# Antibody Fv variants against a DoxX family protein

The target was a DoxX family protein from Mycobacteriaceae.

Target sequence: MADRDSDKDSKVLKLSGLLLAATGLSHLAAPTFWEPLVSGVFPDNTRNHVYVNGGIETALGVGLAARRTRKFAVVGLLAYTAYLVATAVRSRST

Starting Fv: VH: QVQLVQSGAEVKKPGASVKVSCKASGYTSIFDTIHWVRQAPGQGLEWMGYILPYYGGIKYNEKFRGKATMTSDTSASTAYMELSSLRSDDTAVYYCARATYFPEFSIYWGQGTTVTVSS VL: DIVMTQSPSTLSASVGDRVTITCKASQDVDGYHAWYQQKPGKAPKLLISDPSGRQSGVPSRFSGSGSGTEFTLTISSLQPDDFATYFCQQFYDAKWTFGQGTKLEIK

The predicted pose of the binder on its target:
Amino acid sequence: MADRDSDKDSKVLKLSGLLLAATGLSHLAAPTFWEPLVSGVFPDNTRNHVYVNGGIETALGVGLAARRTRKFAVVGLLAYTAYLVATAVRSRST
Amino acid sequence: QVQLVQSGAEVKKPGASVKVSCKASGYTSIFDTIHWVRQAPGQGLEWMGYILPYYGGIKYNEKFRGKATMTSDTSASTAYMELSSLRSDDTAVYYCARATYFPEFSIYWGQGTTVTVSS
Amino acid sequence: DIVMTQSPSTLSASVGDRVTITCKASQDVDGYHAWYQQKPGKAPKLLISDPSGRQSGVPSRFSGSGSGTEFTLTISSLQPDDFATYFCQQFYDAKWTFGQGTKLEIK
Repeated sequence: MADRDSDKDSKVLKLSGLLLAATGLSHLAAPTFWEPLVSGVFPDNTRNHVYVNGGIETALGVGLAARRTRKFAVVGLLAYTAYLVATAVRSRST
Repeated sequence: QVQLVQSGAEVKKPGASVKVSCKASGYTSIFDTIHWVRQAPGQGLEWMGYILPYYGGIKYNEKFRGKATMTSDTSASTAYMELSSLRSDDTAVYYCARATYFPEFSIYWGQGTTVTVSS
Repeated sequence: DIVMTQSPSTLSASVGDRVTITCKASQDVDGYHAWYQQKPGKAPKLLISDPSGRQSGVPSRFSGSGSGTEFTLTISSLQPDDFATYFCQQFYDAKWTFGQGTKLEIK
């Protein structure tokens, strides 16, 4: 019972990581789609932020999909999310 | 595949306001971006800003900050642009343009709304 | 802002001529570039984007090329319907910018 629940949780995290990595890669494949959205957080030099955020999300997604790196990816994802929120708040105040 | 129909021409006096509408019909997506572009008589095209109706992002060209206000009503599939404190140099044709991303990128233009500001 | 500069500003040509209009961007816009045709009293009509993708219903005599900072629109054999003003546009940035226009006139 514990092994089945742990295996299900690992498969969910692997799928989530793969979806995040795919989202990250889409920034490289379709940057114009992301540009208006990213501009709300990063109004200057937005295209480079689209690419950088894409790279970060791809790396975090791959890291989350692999058990070996999952703990680091979770910490990284929390830090990345906090960074984006803080940046978005500062952007709105200007 | 999508059609944009704008409100009719307006004649205004200096100091007045005008609100131009842009209604979409046909296939639209929550990911679409609505841009506003103006063209003064005999002049080129000048980008005014965009709105993301479902995600709440708005960006103005700095030249039009305080002059133009963009809003949308997603239930009516309609975007709006209001111009305040009109001057004679605000006389132009105002276009809405819709950027669509699926199945492939395209830009669809409304027919334009002529705003004439005269004393 | 990304400045788009077209040349020439006015181009006189005859039916059957091959014409080329150029557009230079002040910075690299990759292939996120478009060409428009505009006739008096009408909205701009998208001809070509990305930067060689001809739109549906656009005659094959219209072609686009380029990448980065330099783009061209070519009309291989002018027809009477082609006399209009042409604009280039970048959409690399969500803050769109347009060239000043090229008026294509009958010689």

All structures and effects on binding described here were computed, not measured.

## The heavy chain around target F33, P36 and L37

Step 1 changed T to I at heavy-chain position 33 (numbering is sequential along each chain). This CDR-H1 threonine only grazed target P36. The variant was expected to be a much weaker binder than its parent, the starting Fv, and was dropped. It could not be placed reliably on the target, so its contacts were unknown. Isoleucine may have been too large for the site, or the threonine hydroxyl may have mattered.

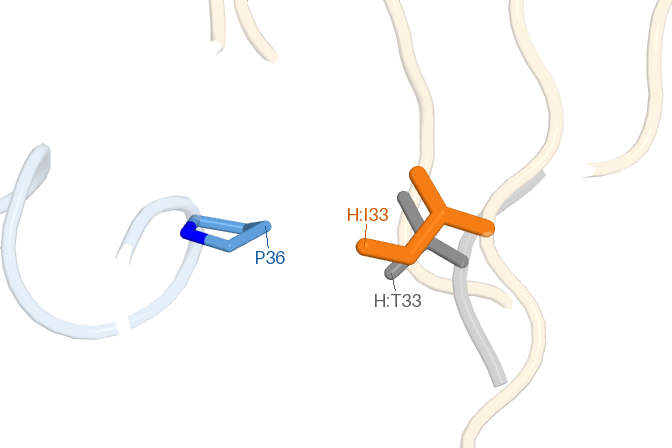
T to I at heavy-chain position 33 beside target P36, with the old side chain gray, the new one orange and the target blue. Dashes in these pictures mark polar contacts in a single prediction; the text follows the consensus of the predictions, so the two can differ.

Step 2 combined Y to L at heavy-chain position 50, Y to I at heavy-chain position 101 and Y to S at light-chain position 92. Heavy-chain Y50 had rested on target P36 and hydrogen-bonded to its backbone, and heavy-chain Y101 had lain against target F33. Light-chain Y92 had met target R47 through packing and a backbone hydrogen bond. A much weaker binder was expected, and the parent was kept. No dependable pose emerged. Removing three aromatic rings probably cost packing surface, though the loss could not be assigned to any one of them.

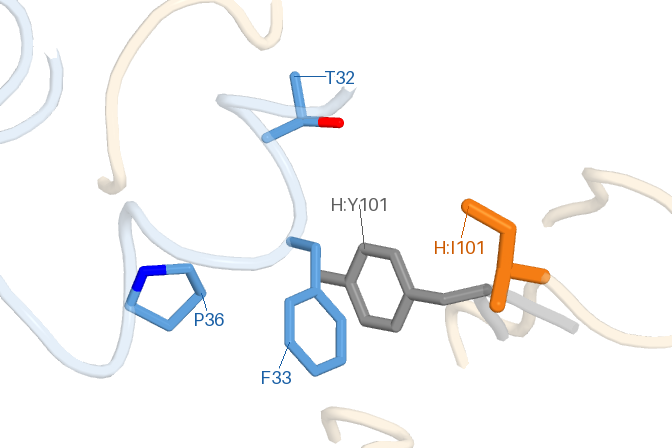
Y to I at heavy-chain position 101, with the variant laid onto the parent's pose near target F33, T32 and P36.

Step 3 made three heavy-chain mutations: I to T at position 30, L to S at position 52 and S to G at position 106. Of the old residues, only L52 had steadily touched the target, at P36 and L37. The variant was expected to be a weaker binder and was set aside. Its placement was uncertain. A small, polar serine would cover those nonpolar target residues poorly, but the other mutations could also have altered the loops.

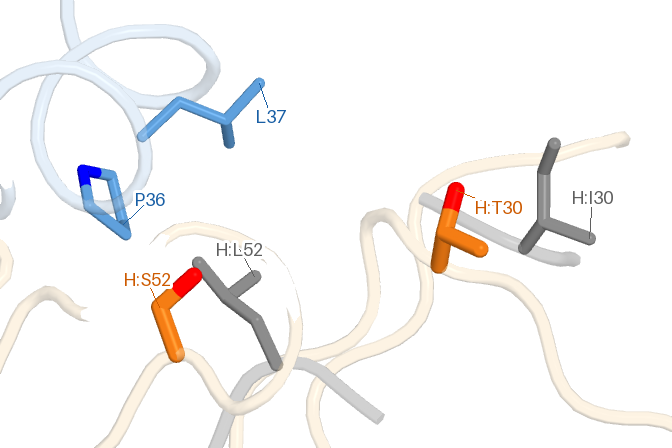
L to S at heavy-chain position 52 and I to T at heavy-chain position 30, with target P36 and L37.

Step 4 changed Y to F at heavy-chain position 55, G to I at heavy-chain position 57 and P to I at light-chain position 51. The tyrosine had leaned on target L37, while the glycine and proline had no consistent contact. This variant was expected to be a stronger binder and became the parent, carrying all three mutations forward.

Heavy-chain F55 stayed on target L37, heavy-chain I57 reached target L37 and G40, and light-chain I51 still lacked a steady contact. Heavy-chain F31 also met target L37, and heavy-chain K59 hydrogen-bonded to the backbone of target P43. Heavy-chain Y50 moved its hydrogen bond from target P36 to S39, while light-chain A94 left target P36. Fuller burial of target L37 was a plausible source of the gain, although no mutation was tested alone.

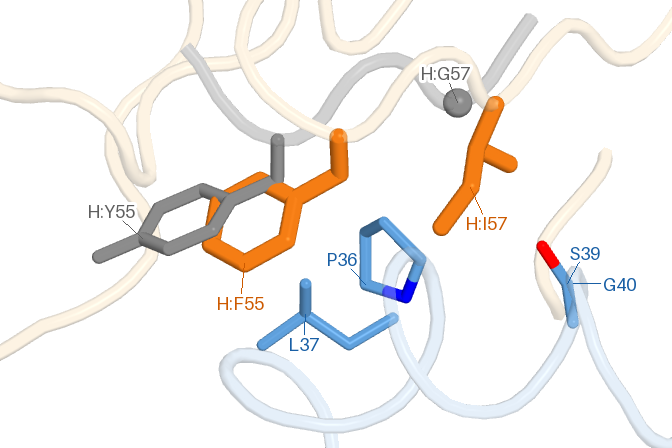
G to I at heavy-chain position 57 and Y to F at heavy-chain position 55, with target P36, L37, S39 and G40.

## CDR-H2 against the target helix

Step 5 changed L to Y at heavy-chain position 52, where leucine lay across target P36 and L37. The expected result was a weaker binder, so leucine stayed. Tyrosine kept both contacts, heavy-chain Y50 regained its bond to the target P36 backbone, and heavy-chain F105 reached target T32. However, heavy-chain F31 lost target L37, heavy-chain F102 lost target A30, and light-chain Y32 lost target T32. The larger ring seemed to fit only by shifting the surrounding interface.

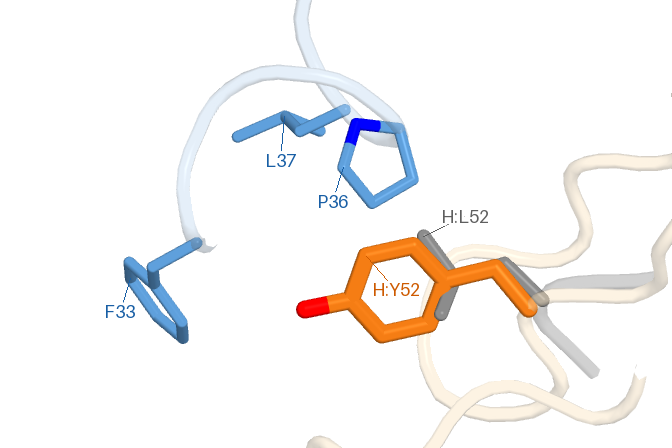
L to Y at heavy-chain position 52, with target F33, P36 and L37.

Step 6 tried L to I at heavy-chain position 52, again over target P36 and L37. It too was expected to be a weaker binder and was dropped. Isoleucine touched the same pair, but heavy-chain T33 came off target P36. The hydrogen bond of heavy-chain Y50 moved from target S39 to P36, that of heavy-chain K59 moved from target P43 to S39, and light-chain Y32 gained one to target R47. Since leucine and isoleucine are equal in size, the site probably depended on shape as well as hydrophobicity.

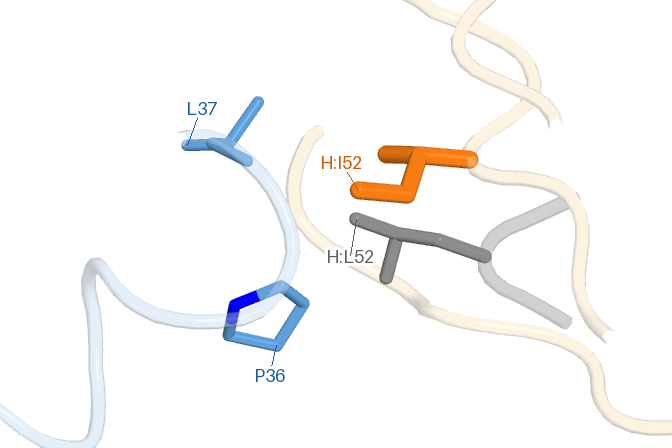
L to I at heavy-chain position 52, with target P36 and L37.

Step 7 changed F to W at heavy-chain position 55, whose ring sat on target L37. Predicted binding was about the same, and the parent was retained. Tryptophan made the same contact, suggesting that phenylalanine already supplied the useful surface.

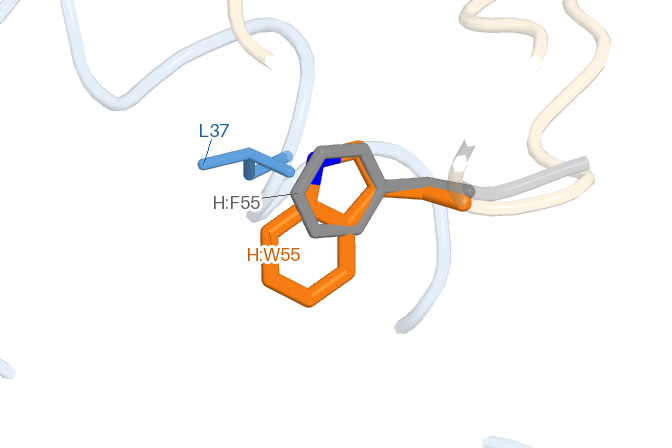
F to W at heavy-chain position 55, with target L37.

## CDR-L3 beside target R47

Step 8 changed Y to N at light-chain position 92, which had packed against target R47 and formed a backbone hydrogen bond with it. The variant was expected to bind about as well as the parent and was not adopted. Asparagine kept the backbone bond and replaced the packing with another hydrogen bond to the arginine, apparently an even trade.

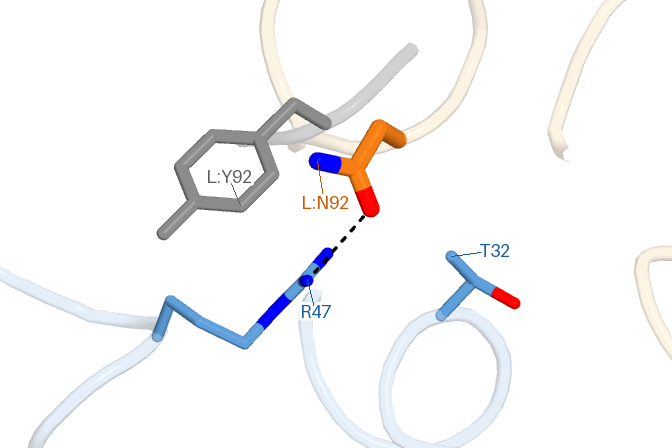
Y to N at light-chain position 92, with target T32 and R47.

## The heavy-chain loops and the nonpolar patch

Step 9 changed T to F at heavy-chain position 33, which in this parent rested on target P36. A much weaker binder was expected, and threonine was kept. The complex could not be modelled with confidence. Together with step 1, this suggested that the position had little tolerance for a larger, nonpolar side chain.

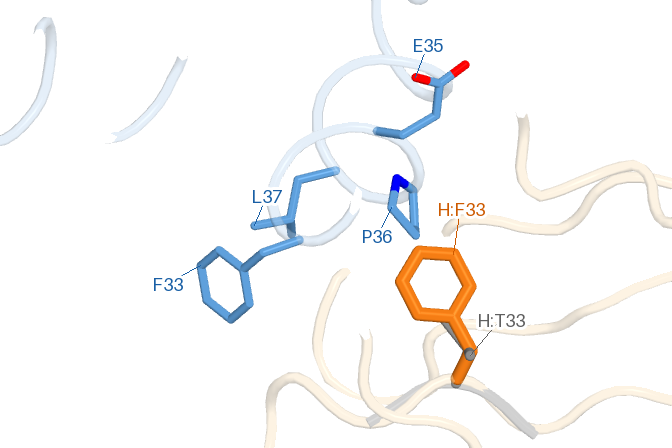
T to F at heavy-chain position 33, with the variant laid onto the parent's pose near target F33, E35, P36 and L37.

Step 10 made three heavy-chain mutations: F to G at position 31, I to G at position 57 and F to G at position 102. On the target, the first residue had covered F33 and L37, the second L37 and G40, and the third A30 and F33. The variant was expected to be a much weaker binder and was discarded. It had no reliable pose. The glycines removed nonpolar surface from all three heavy-chain loops and may also have loosened them.

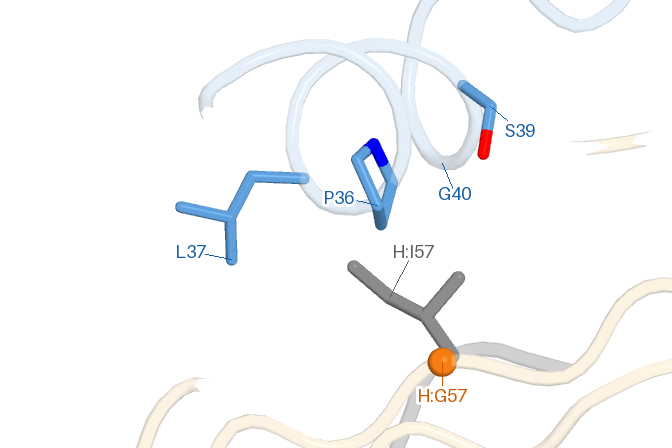
I to G at heavy-chain position 57, with target P36, L37, S39 and G40.

Step 11 combined F to S at heavy-chain position 31, L to F at heavy-chain position 52 and Y to V at light-chain position 92. The old residues had touched target F33 and L37, target P36 and L37, and target R47, respectively. The prediction was for a much weaker binder, and the parent stood. The binding arrangement was unresolved. Losing a ring at heavy-chain position 31 and crowding position 52 were both plausible causes, but this step could not separate the three mutations.

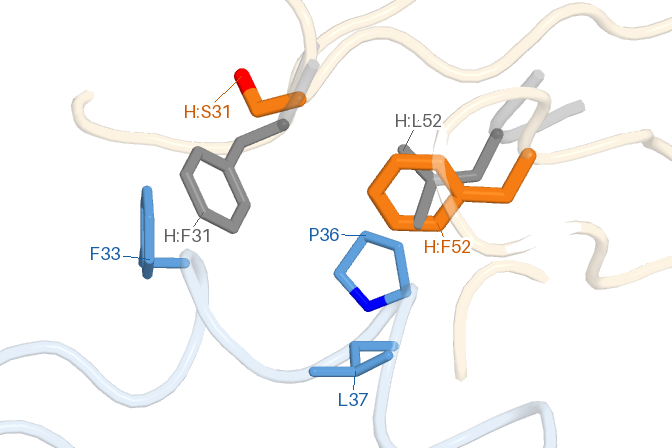
L to F at heavy-chain position 52 and F to S at heavy-chain position 31, with target F33, P36 and L37.

Step 12 changed Y to D at heavy-chain position 50, where tyrosine lay on target P36 and hydrogen-bonded to target S39. This was expected to give a weaker binder and was not kept. Aspartate made no lasting contact, and heavy-chain K59 lost its bond to the target P43 backbone. Aromatic rings pack well against proline, and the short, charged side chain probably could not provide that surface or reach.

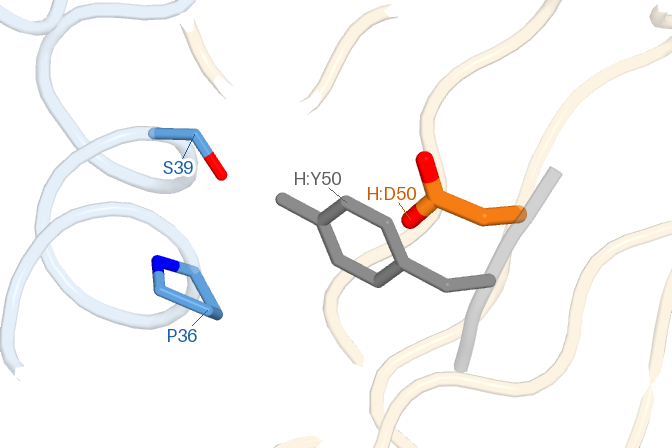
Y to D at heavy-chain position 50, with target P36 and S39.

## The light chain around target T32, E35 and R47

Step 13 changed I to L at light-chain position 51, a CDR-L2 site that had no consistent target contact. The variant was expected to be a stronger binder and became the parent. Leucine reached target T32, perhaps because it branches farther from the backbone. Light-chain D30 formed a salt bridge with target R47, light-chain Y32 moved from target T32 to R47, and light-chain D93 gained a backbone hydrogen bond to target E35. These gains apparently outweighed the loss of heavy-chain F102's contact with target A30 and light-chain Y92's backbone bond to target R47.

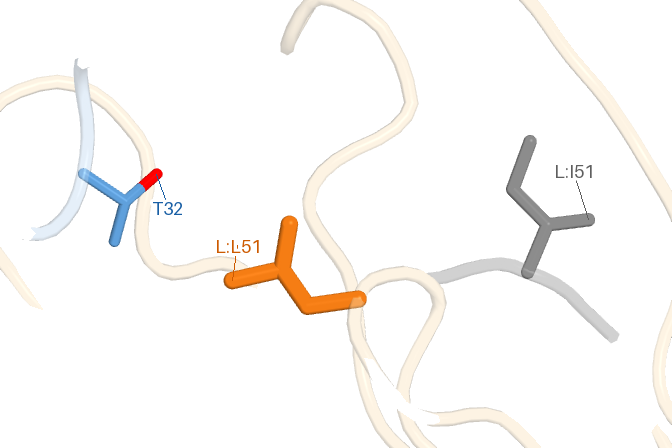
I to L at light-chain position 51 near target T32, with the old binder laid onto the new pose.

Step 14 combined F to I at heavy-chain position 55, D to N at light-chain position 93 and A to N at light-chain position 94. Heavy-chain F55 had touched target L37, and both light-chain residues had made backbone hydrogen bonds to target E35. Light-chain A94 also packed against that glutamate. Light-chain D93 sat near its like charge, touched target N45 and T46, and bonded to the backbone of target T46 and R47. The variant was expected to be a much weaker binder and was dropped.

Most contacts survived, the like-charge pairing disappeared, and light-chain N94 gained a hydrogen bond to target S39. Packing was lost between light-chain N93 and target T46, and between light-chain F91 and target T32. These modest changes did not explain so large a decline.

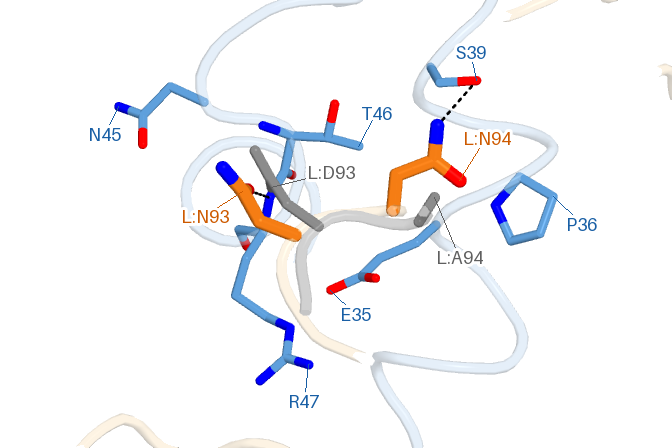
D to N at light-chain position 93 and A to N at light-chain position 94, with target E35, P36, S39, N45, T46 and R47.

Step 15 changed L to M at light-chain position 51, which rested against target T32. Essentially no change in binding was expected, so leucine remained. Methionine kept the contact. Like leucine, it has no branch next to the backbone, which may explain why they behaved alike.

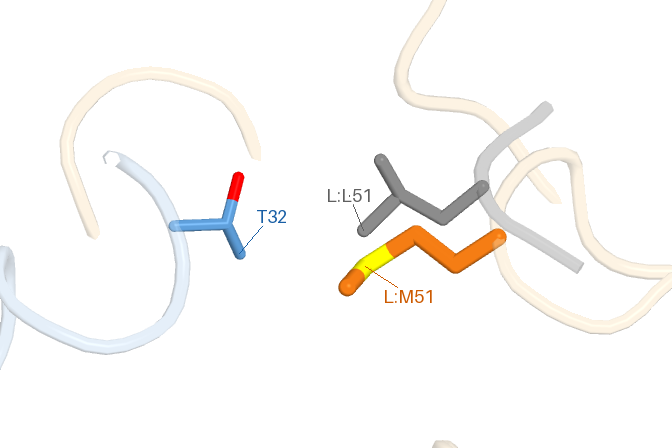
L to M at light-chain position 51, with target T32.

Step 16 changed Y to T at light-chain position 32, where the CDR-L1 tyrosine lay against target R47. The variant was expected to be a much stronger binder and was adopted. Threonine hydrogen-bonded to target R47, light-chain D30 gained a hydrogen bond to target Y51, and heavy-chain K59 replaced heavy-chain Y50 as the partner of target S39. Heavy-chain Y101 lost contact with target T32. The smaller side chain probably let a polar network form around the arginine.

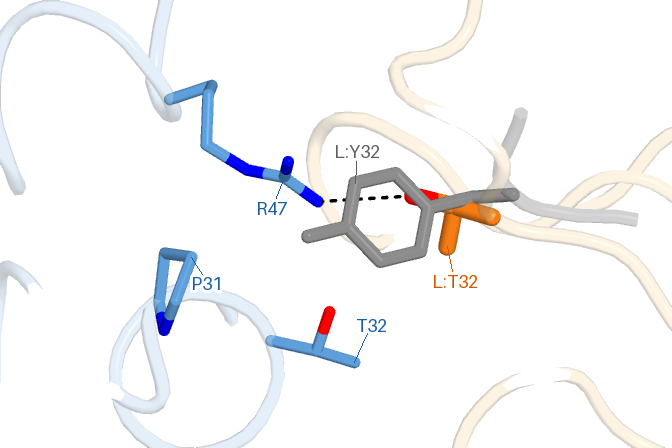
Y to T at light-chain position 32, with target P31, T32 and R47.

## The whole interface

The step 16 variant was the best overall and was expected to be a much stronger binder than the starting Fv, with a confidently modelled interface. It differed from the start at heavy-chain F55 and I57 and light-chain T32 and L51.

Final Fv: VH: QVQLVQSGAEVKKPGASVKVSCKASGYTSIFDTIHWVRQAPGQGLEWMGYILPYFGIIKYNEKFRGKATMTSDTSASTAYMELSSLRSDDTAVYYCARATYFPEFSIYWGQGTTVTVSS VL: DIVMTQSPSTLSASVGDRVTITCKASQDVDGTHAWYQQKPGKAPKLLISDLSGRQSGVPSRFSGSGSGTEFTLTISSLQPDDFATYFCQQFYDAKWTFGQGTKLEIK

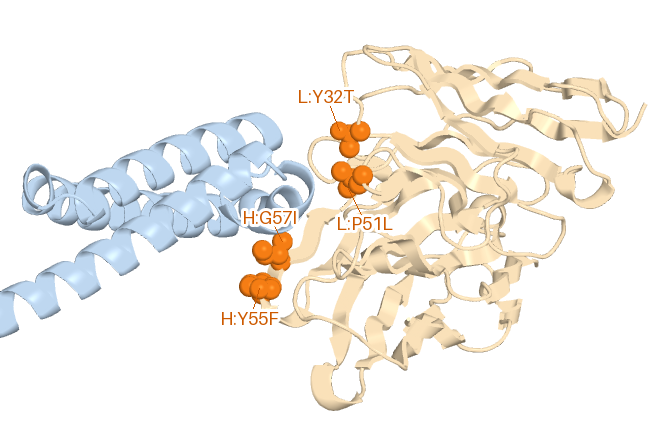
The final complex, with the target pale blue, the binder pale orange and the side chains that differ from the start as orange spheres.

The predictions favored a close-fitting nonpolar cover over target F33, P36 and L37. The heavy chain supplied it with aromatic residues at positions 31, 50, 101 and 102, leucine at 52, phenylalanine or tryptophan at 55, and isoleucine at 57. Positions 31, 57, 101 and 102 were changed only in combinations, so their individual needs were less certain. Heavy-chain K59 added hydrogen bonds to target S39 and P43.

On the light chain, the predictions favored leucine or methionine at position 51 against target T32, and a small polar threonine at position 32 working with D30 around target R47. Light-chain position 92 accepted tyrosine or asparagine, while light-chain D93 and A94 held target E35 through backbone bonds.

The predictions argued against larger nonpolar residues at heavy-chain position 33, aspartate at heavy-chain position 50, tyrosine or isoleucine at heavy-chain position 52, and removing several packing side chains at once.